Designing a nanobody against a nucleotidyltransferase family protein

The starting design is a 120-residue nanobody whose three binding loops, CDR1 to CDR3, gather around a strand of its target, a nucleotidyltransferase family protein from Mycoplasmatota. Every verdict on binding, like every structure here, is computed rather than measured.

Target: MNNVMINTIEKVGKALNESKIRWAIGGSVLLQAAGFAVEPNDLDIIFETRDAEEALEVFEAIGAKHASDPSYHYQSYSFTEMMVGSVEVDLMAGLKIIKDRTPYQYPFDETTPIDLRVIGDVTVPFMSLDDWLVLYFLMPGKVWKAKLIADQFKKTGATHPGRIDQLIHLMGIDLEKAEAIRELLK

Starting design: DVQLVESGGGLVQPGGSLRLSCAASGDNLSHAIMGWYRQAPGKQRELVATIDAFGITNYADSVKGRFTISRDNAKNTVYLQMNSLRPEDTAVYYCNAITSPRSFKFYDYWGQGTLVTVSS

Predicted complex (target, then binder):
């Protein structure tokens, strides 16, 4: 993880930890933190839907600026691109993914599994690789990232055993897609 | 609730070794940040080493190369291997866990400490 990203996570994490909003880092930064050979383009942060406005206020208070380029690939309840210095930060509240014309709502709440790491002087909550295996499977063009996680789990076991099946149920993923997800783990 | 119990402290000669253990109960701590801190008489508690949920370790400069933190998630236990001990390592050593059971608040848990004495 390069110093620019570390410094950005430190700045954002200090501000978010001082707030009372639930947050976690996902996406390619999670993959890189877990040892995968990926180079993140941006910083993905997940929030509860009810916290979308407060999250924007926190980012604006630390000098973040709205990016001009809209990204609507995932149709979340709130998907706002912010610049913190030179790093694009994607603020995602109420993440929703369309696959095969079906909307799948990701439930981010107090039951969501979190893995903690210290980055600089800041304690940072990370989303689980288990959840991102399912999310990447649903995202257009991202199944290869789901496979990266699955291949590691064949060697190490799941980070949160049972979570993938729980999330399949919570998101209402149909039997065909559920079997495809499980096939990645065989 | 989380409880942390340290063991393995004692009296050791300079240059000797000790292995501290911290057994956790009340929750699975494999996803938490675990750490060792120490406090010498009349001094502030200081960080010795941490290990995060991803297995990434961090060490105080004063112990780098001599101390090794590790964890055994199956036993819900964290270890501190202390080699090449010096009199200045004499302190009470405390196990620490940082958890976030509801993902928006961090909780610190501390053990009661184990005394390490390195006699000159």
């Amino acid at each position: 993880m390069n110093n620019v990203m570390i410094n950005t996570i430190e700045k954002v994490g200090k501000a978010l930890n001082e707030s009372k909003i639930r947050w976690a880092i996902g996406g390619s930064v999670l993959l890189q933190a877990a040892g995968f050979a990926v180079e993140p383009n941006d910083l993905d942060i997940i929030f509860e839907t009810r916290d979308a406005e407060e999250a924007l206020e926190v980012f604006e208070a630390i000098g973040a600026k709205h990016a001009s380029d809209p990204s609507y690939h995932y149709q979340s309840y709130s998907f706002t691109e912010m610049m913190v210095g030179s790093v694009e930060v994607d603020l995602m509240a109420g993440l929703k993914i369309i696959k095969d014309r079906t909307p799948y709502q990701y439930p981010f709440d107090e039951t969501t599994p979190i893995d903690l790491r210290v980055i600089g002087d800041v304690t940072v909550p990370f989303m689980s690789l288990d959840d991102w295996l399912v999310l990447y499977f649903l995202m257009p063009g991202k199944v290869w990232k789901a496979k990266l996680i699955a291949d590691q789990f064949k060697k190490t076991g799941a980070t949160h055993p049972g979570r993938i099946d729980q999330l399949i149920h919570l998101m209402g993923i149909d039997l065909e897609k559920a079997e495809a997800i499980r096939e990645l783990l065989k | 609730d989380v409880q942390l119990v340290e063991s393995g402290g004692g009296l050791v000669q300079p240059g000797g070794s000790l292995r501290l253990s911290c057994a956790a109960s009340g929750d699975n701590l494999s996803h938490a940040i675990m750490g060792w801190y120490r406090q010498a008489p009349g001094k502030q508690r200081e960080l010795v080493a941490t290990i995060d949920a991803f297995g990434i370790t961090n060490y105080a400069d004063s112990v780098k190369g001599r101390f090794t933190i590790s964890r055994d998630n199956a036993k819900n236990t964290v270890y501190l291997q202390m080699n090449s001990l010096r009199p200045e390592d004499t302190a009470v050593y405390y196990c620490n866990a940082i958890t976030s059971p509801r993902s928006f608040k961090f909780y610190d848990y501390w053990g009661q400490g184990t005394l390490v004495t390195v006699s000159s």

Residues are numbered sequentially along each chain, not by an antibody scheme, and all edits are to the binder. In CDR1, His31 hydrogen-bonds to target Asp115 and Leu116, while Ile33 lies along target Leu116, Arg117 and Val118. In CDR2, Asp52 forms a salt bridge with target Arg117, and Phe54 rests against a patch including target Leu30, Ala34 and Phe126. CDR3 reaches target Asn17, Arg22, Ile114, Leu116 and Thr123. Each design is made from the best design so far and compared with it.

Problem: What does Ile33→Leu/Asp52→Ser/Phe54→Val do to the strength of the complex?

Solution: It is predicted to strengthen it greatly, and all three edits are kept. Ser52 trades the salt bridge for a hydrogen bond to target Asp115, which also bonds to the backbone of binder Ala53. Val54 sits against target Asp115 and Thr159, Leu33 retains target Leu116 and Arg117, and binder His31 loses its hydrogen bonds. Removing a negative charge near target Asp115 may help, but no edit can be credited alone.

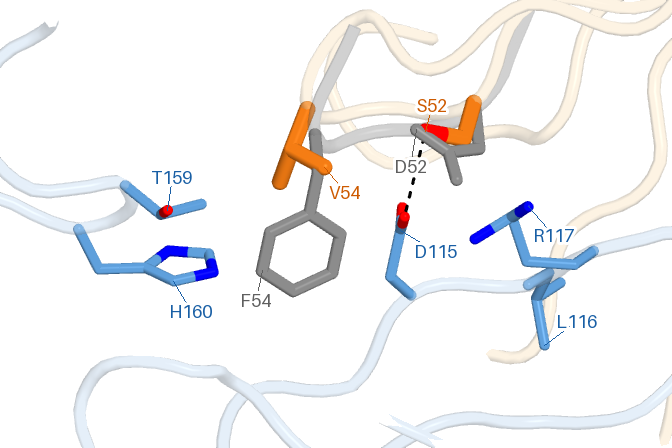
Phe54→Val and Asp52→Ser near target Asp115, Arg117 and Thr159, with the old binder laid onto the new pose, old side chains gray, new ones orange and target residues blue. Dashes in these pictures mark polar contacts in a single prediction; a bond that most other predictions lack is treated as absent in the text.

Problem: Is Thr50→Ile a better binder, a worse binder, or equivalent?

Solution: A far worse binder, by prediction. Thr50 only grazes target Val118, and with isoleucine no reliable pose emerges. So slight a contact does not explain the loss.

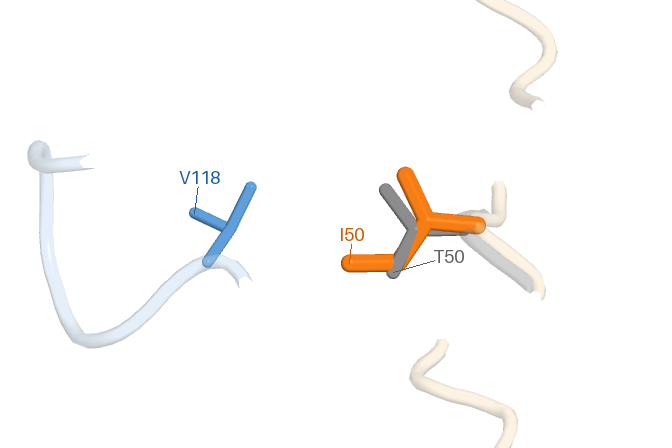
Thr50→Ile beside target Val118.

Problem: Does Val54→Lys/Thr99→Tyr give tighter, looser, or the same binding?

Solution: Much looser, as computed. Val54 rests against target Asp115 and Thr159, and Thr99 skims target Leu116, but the variant cannot be placed with confidence. Either larger side chain may be hard to accommodate.

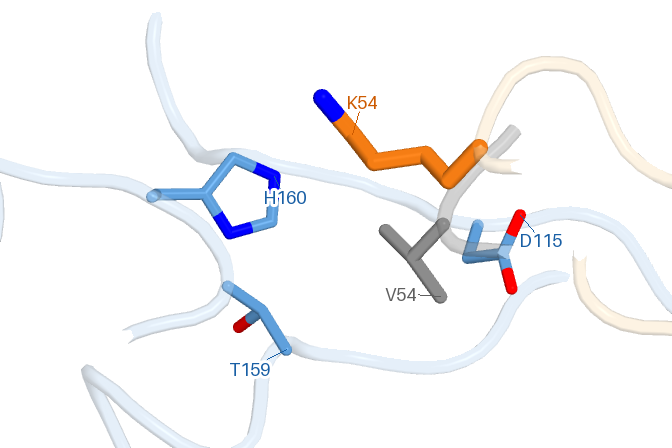
Val54→Lys with target Asp115, Thr159 and His160.

Problem: What does Ser52→Gly/Phe104→Glu do to the strength of the complex?

Solution: It is predicted to weaken it greatly. Glu104 gains a salt bridge to target Arg22 but gives up the ring's contact with target Lys20. Glycine has no hydroxyl, and target Asp115 loses its bonds to both binder residues 52 and 53. These losses plausibly outweigh the new charge pair.

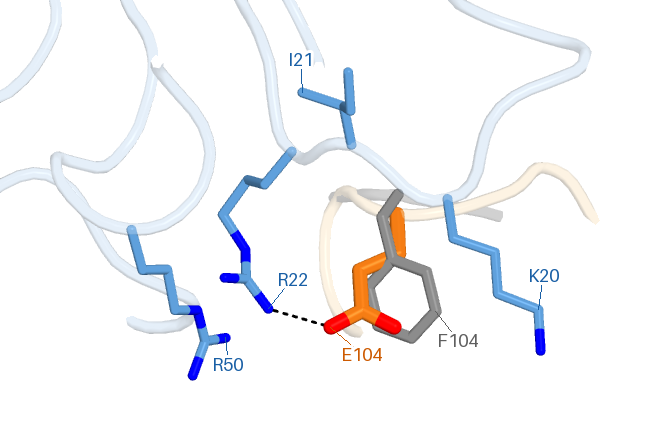
Phe104→Glu with target Lys20, Ile21 and Arg22.

Problem: Is Ser52→His better, worse, or equivalent?

Solution: Far worse in predicted binding. The hydrogen bond to target Asp115 disappears, and the nanobody adopts another pose, with His52 against target Val143. The ring probably does not fit where serine sits.

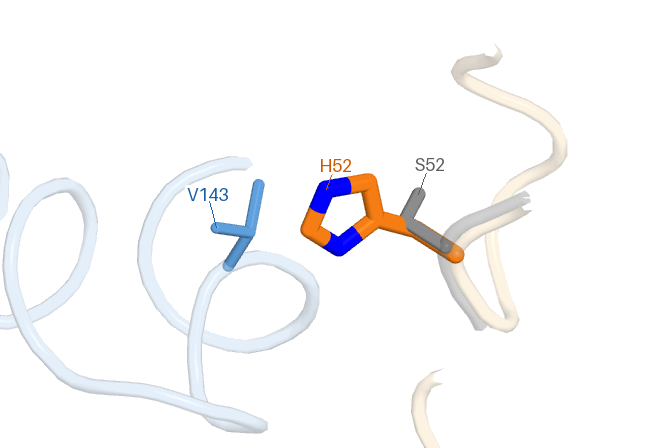
Ser52→His with target Val143, the old binder laid onto the new pose.

Problem: What is the verdict on Leu33→Val/Ala53→Val: tighter, looser, or the same?

Solution: Much looser, the prediction says. Leu33 covers target Leu116 and Arg117, and the Ala53 backbone bonds to target Asp115, whereas the variant has no dependable pose. Valine may reach too little at 33 or crowd the backbone bond at 53.

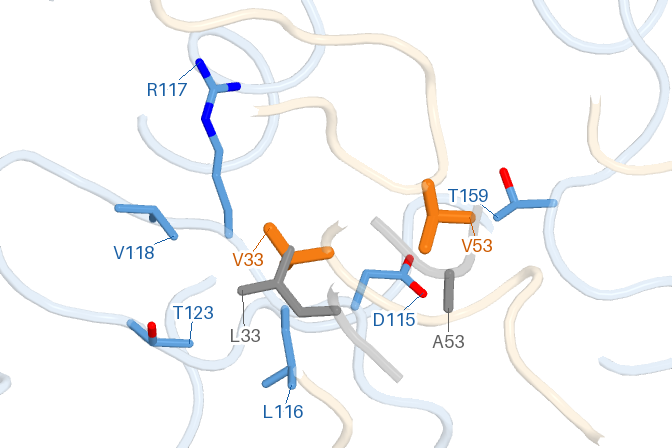
Leu33→Val and Ala53→Val along target Asp115 to Val118.

Problem: What does Phe106→Gln do to the strength of the complex?

Solution: It is predicted to strengthen it, and the edit is carried forward. Phe106 leans on target Asn17, Leu116 and Thr123. Glutamine lets go of the leucine, stays against the threonine, and hydrogen-bonds to target Asn17 and the Thr123 backbone. Its amide likely satisfies polar groups that a phenyl ring can only cover.

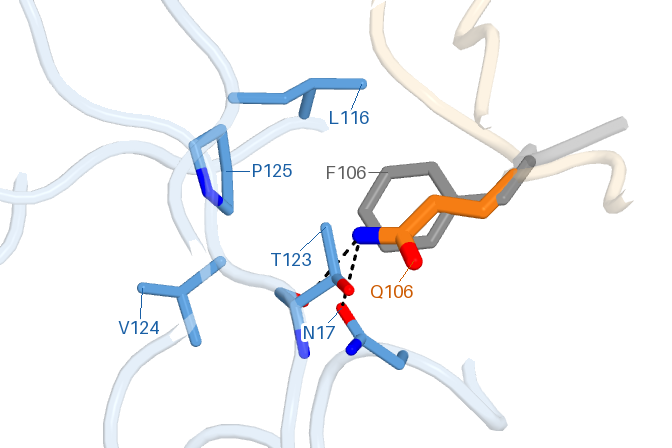
Phe106→Gln with target Asn17, Leu116 and Thr123.

Problem: Does Thr99→Ser/Ser103→Pro/Gln106→Leu make a better, worse, or equivalent binder?

Solution: A worse binder, as modelled. Leu106 touches target Leu116 and Thr123 but cannot make glutamine's hydrogen bonds. Pro103 loses serine's contact with target Arg22, and binder Arg102 loses its backbone bond to that residue. Position 99 still only brushes the target, so the other two edits are likelier causes.

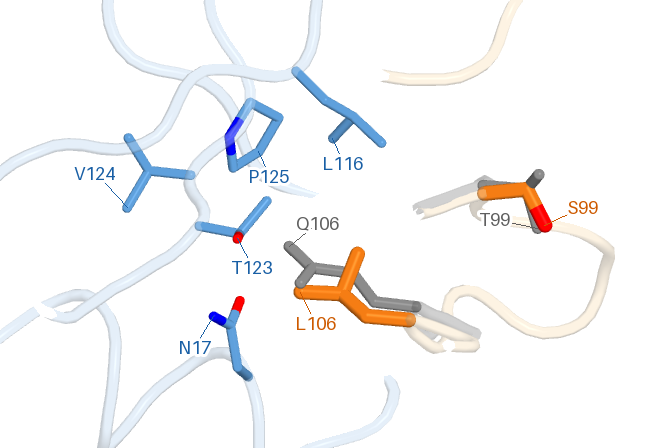
Gln106→Leu and Thr99→Ser near target Asn17, Leu116 and Thr123.

Problem: Is binding tighter, looser, or the same with Leu33→Met/Thr99→Ile/Ser103→Asp?

Solution: Predicted binding is much looser. The pose changes, taking residue 33 off target Leu116 and Arg117, and Ile99 has no lasting contact. Residue 103 leaves target Arg22 for salt bridges with target Lys142 and Lys145, close to the like charges of target Asp42 and Asp44. The new contacts apparently do not replace the old.

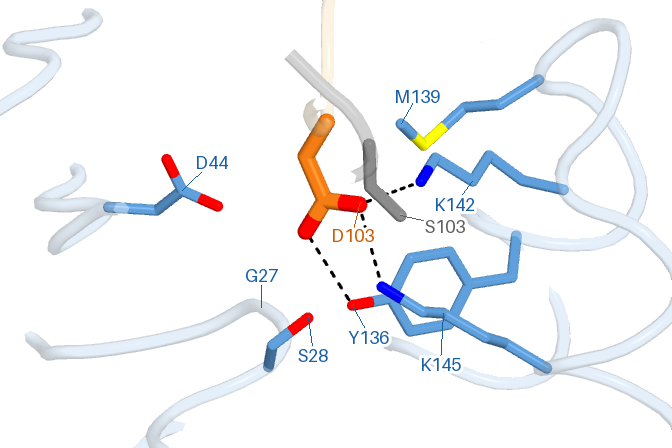
Ser103→Asp with target Asp44, Tyr136, Lys142 and Lys145, the old binder laid onto the new pose.

Problem: How does Ser52→Lys/Ser100→Asp affect the strength of the complex?

Solution: It weakens the modelled complex greatly. Ser52 bonds to target Asp115 and Ser100 lies against target Leu116, but the variant finds no convincing placement. Lysine may be too long despite its complementary charge, and aspartate may suit a leucine neighbour poorly.

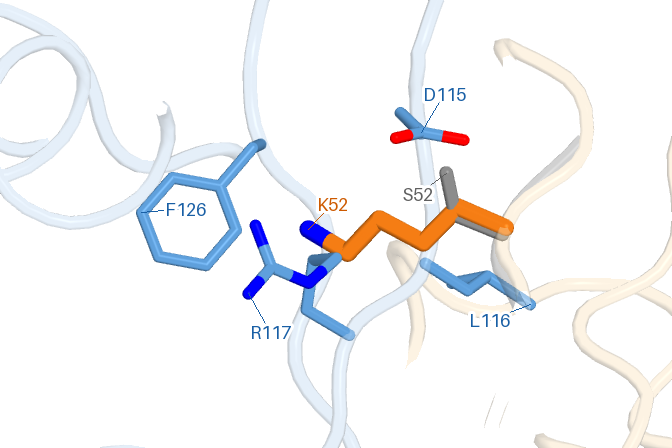
Ser52→Lys near target Asp115 and Arg117, the variant laid onto the earlier pose.

Problem: Is Leu33→Tyr/Gln106→Leu better, worse, or equivalent?

Solution: It is expected to bind far worse, and its pose is uncertain. Leu106 cannot reproduce the hydrogen bonds to target Asn17 and Thr123, and Tyr33 may be too bulky for the place against target Leu116 and Arg117.

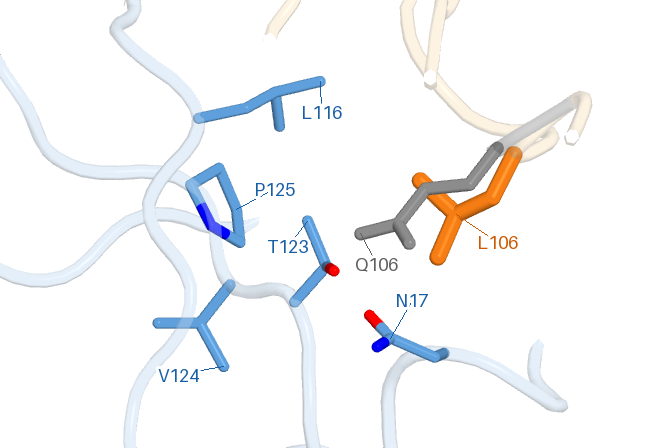
Gln106→Leu near target Asn17 and Thr123, the variant laid onto the earlier pose.

Problem: Does Ser103→Ala give tighter, looser, or the same binding?

Solution: About the same, by prediction, so serine stays. Alanine keeps the contact with target Arg22 and adds target Ile114, while binder Arg102 meets target Glu110. The hydroxyl appears dispensable here, and the extra contacts bring no clear benefit.

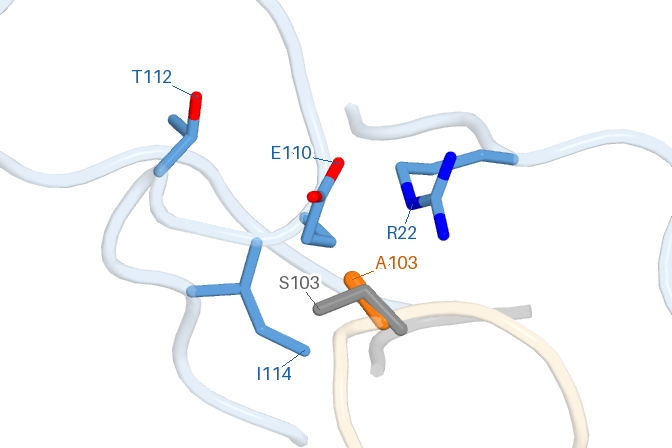
Ser103→Ala with target Arg22, Glu110 and Ile114.

Problem: What does Ser52→Asn/Ile56→Glu do to the strength of the complex?

Solution: It is predicted to weaken it. Asn52 bonds to the backbone of target Leu116 instead of Asp115, and binder Ala53 loses its bond too. Glu56 exchanges packing against target Ala34 and Arg117 for a salt bridge with that arginine, which seems too little compensation.

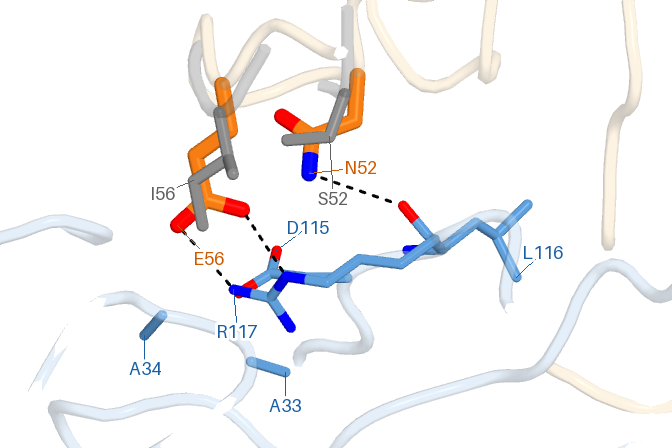
Ile56→Glu and Ser52→Asn with target Ala34, Asp115, Leu116 and Arg117.

Problem: Does Ser52→Thr/Ala53→Phe/Val54→Glu make a better, worse, or equivalent binder?

Solution: A far worse one, as computed, with no trustworthy pose. All three original residues contact target Asp115. Added bulk could disrupt that fit, and glutamate could repel the aspartate.

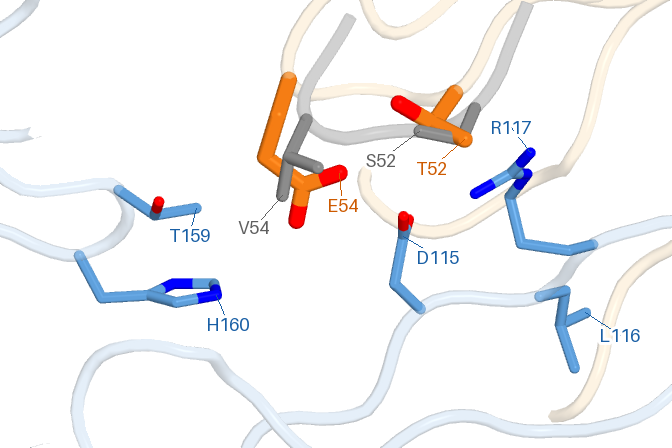
Val54→Glu and Ser52→Thr near target Asp115 and Thr159, the variant laid onto the earlier pose.

Problem: What is the verdict on Ser52→Thr/Arg102→Lys: tighter, looser, or the same?

Solution: Much looser, by prediction. Yet Thr52 keeps the hydrogen bond to target Asp115 and adds packing against it and target Arg117, while Lys102 keeps the backbone bond to target Arg22. The contacts leave this result unexplained.

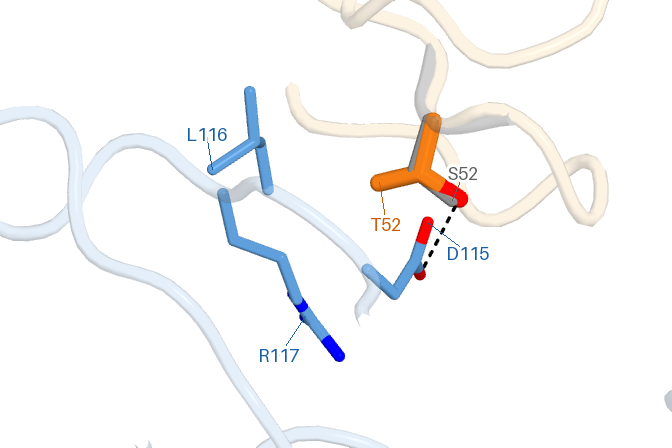
Ser52→Thr with target Asp115, Leu116 and Arg117.

Problem: How does Ile56→Phe/Phe104→Tyr affect the strength of the complex?

Solution: It strengthens the modelled complex, and both edits are kept. Phe56 meets target Ala34 and Arg117, as isoleucine does, and Tyr104 reaches target Lys20 as well as Arg22. Aromatic rings pair well with arginine and lysine, which may explain the gain, though neither edit is tested alone.

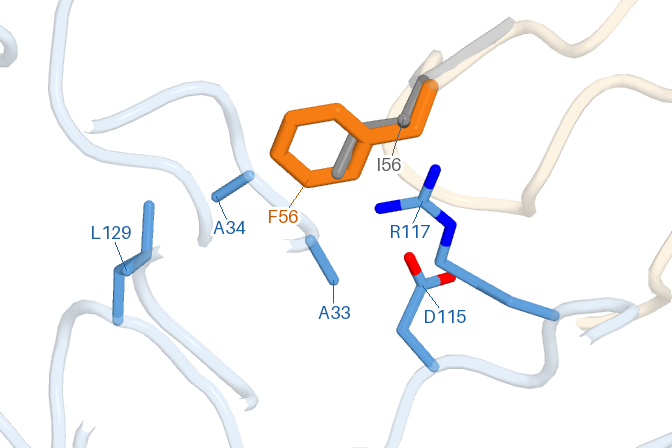
Ile56→Phe with target Ala33, Ala34 and Arg117.

Problem: Is Leu33→Tyr/Ser52→Arg/Tyr104→Phe better, worse, or equivalent?

Solution: Far worse in predicted binding, with no settled pose. Position 104, beside target Lys20 and Arg22, merely returns to a tolerated residue. Suspicion therefore falls on the larger side chains at 33 and 52, positions that face target Asp115 to Arg117.

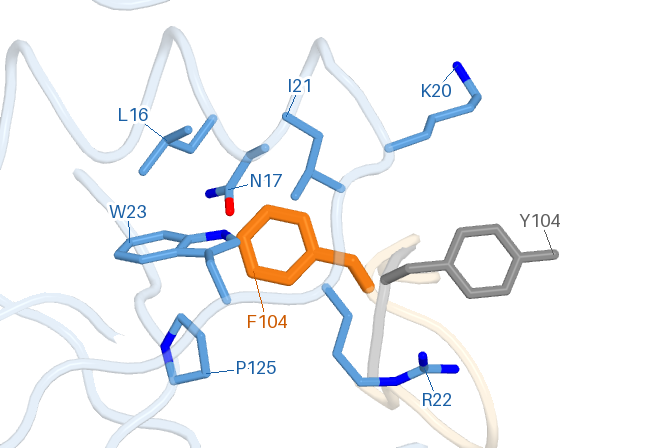
Tyr104→Phe near target Lys20 and Arg22, the variant laid onto the earlier pose.

The best design overall carries Ile33→Leu/Asp52→Ser/Phe54→Val/Ile56→Phe/Phe104→Tyr/Phe106→Gln. It is predicted to bind far better than the start, with a confidently modelled interface.

Final design: DVQLVESGGGLVQPGGSLRLSCAASGDNLSHALMGWYRQAPGKQRELVATISAVGFTNYADSVKGRFTISRDNAKNTVYLQMNSLRPEDTAVYYCNAITSPRSYKQYDYWGQGTLVTVSS

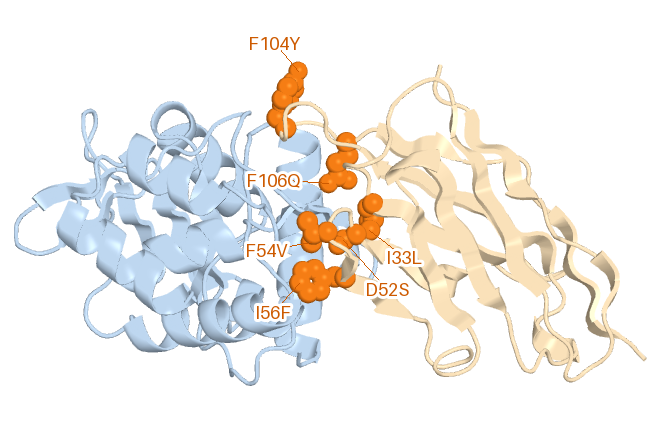
The final complex, with the target pale blue, the binder pale orange and side chains that differ from the start as orange spheres.

The predictions favor a compact CDR2 around target Asp115: serine at binder position 52, with alanine and valine at 53 and 54 supplying backbone hydrogen bonds. They also favor glutamine at 106, bonding to target Asn17 and the Thr123 backbone, the one gain traced to a single edit. With less certainty, they favor leucine at 33 over target Leu116 and Arg117, phenylalanine at 56 against target Ala34 and Arg117, and tyrosine at 104 beside target Lys20 and Arg22. Position 103 accepts serine or alanine.

They disfavor isoleucine at 50 and every design that replaces Ser52. Judging from combined edits, they also argue against replacing Leu33, enlarging 53 or 54, putting leucine at 106, and trading packing at 56 or 104 for a salt bridge.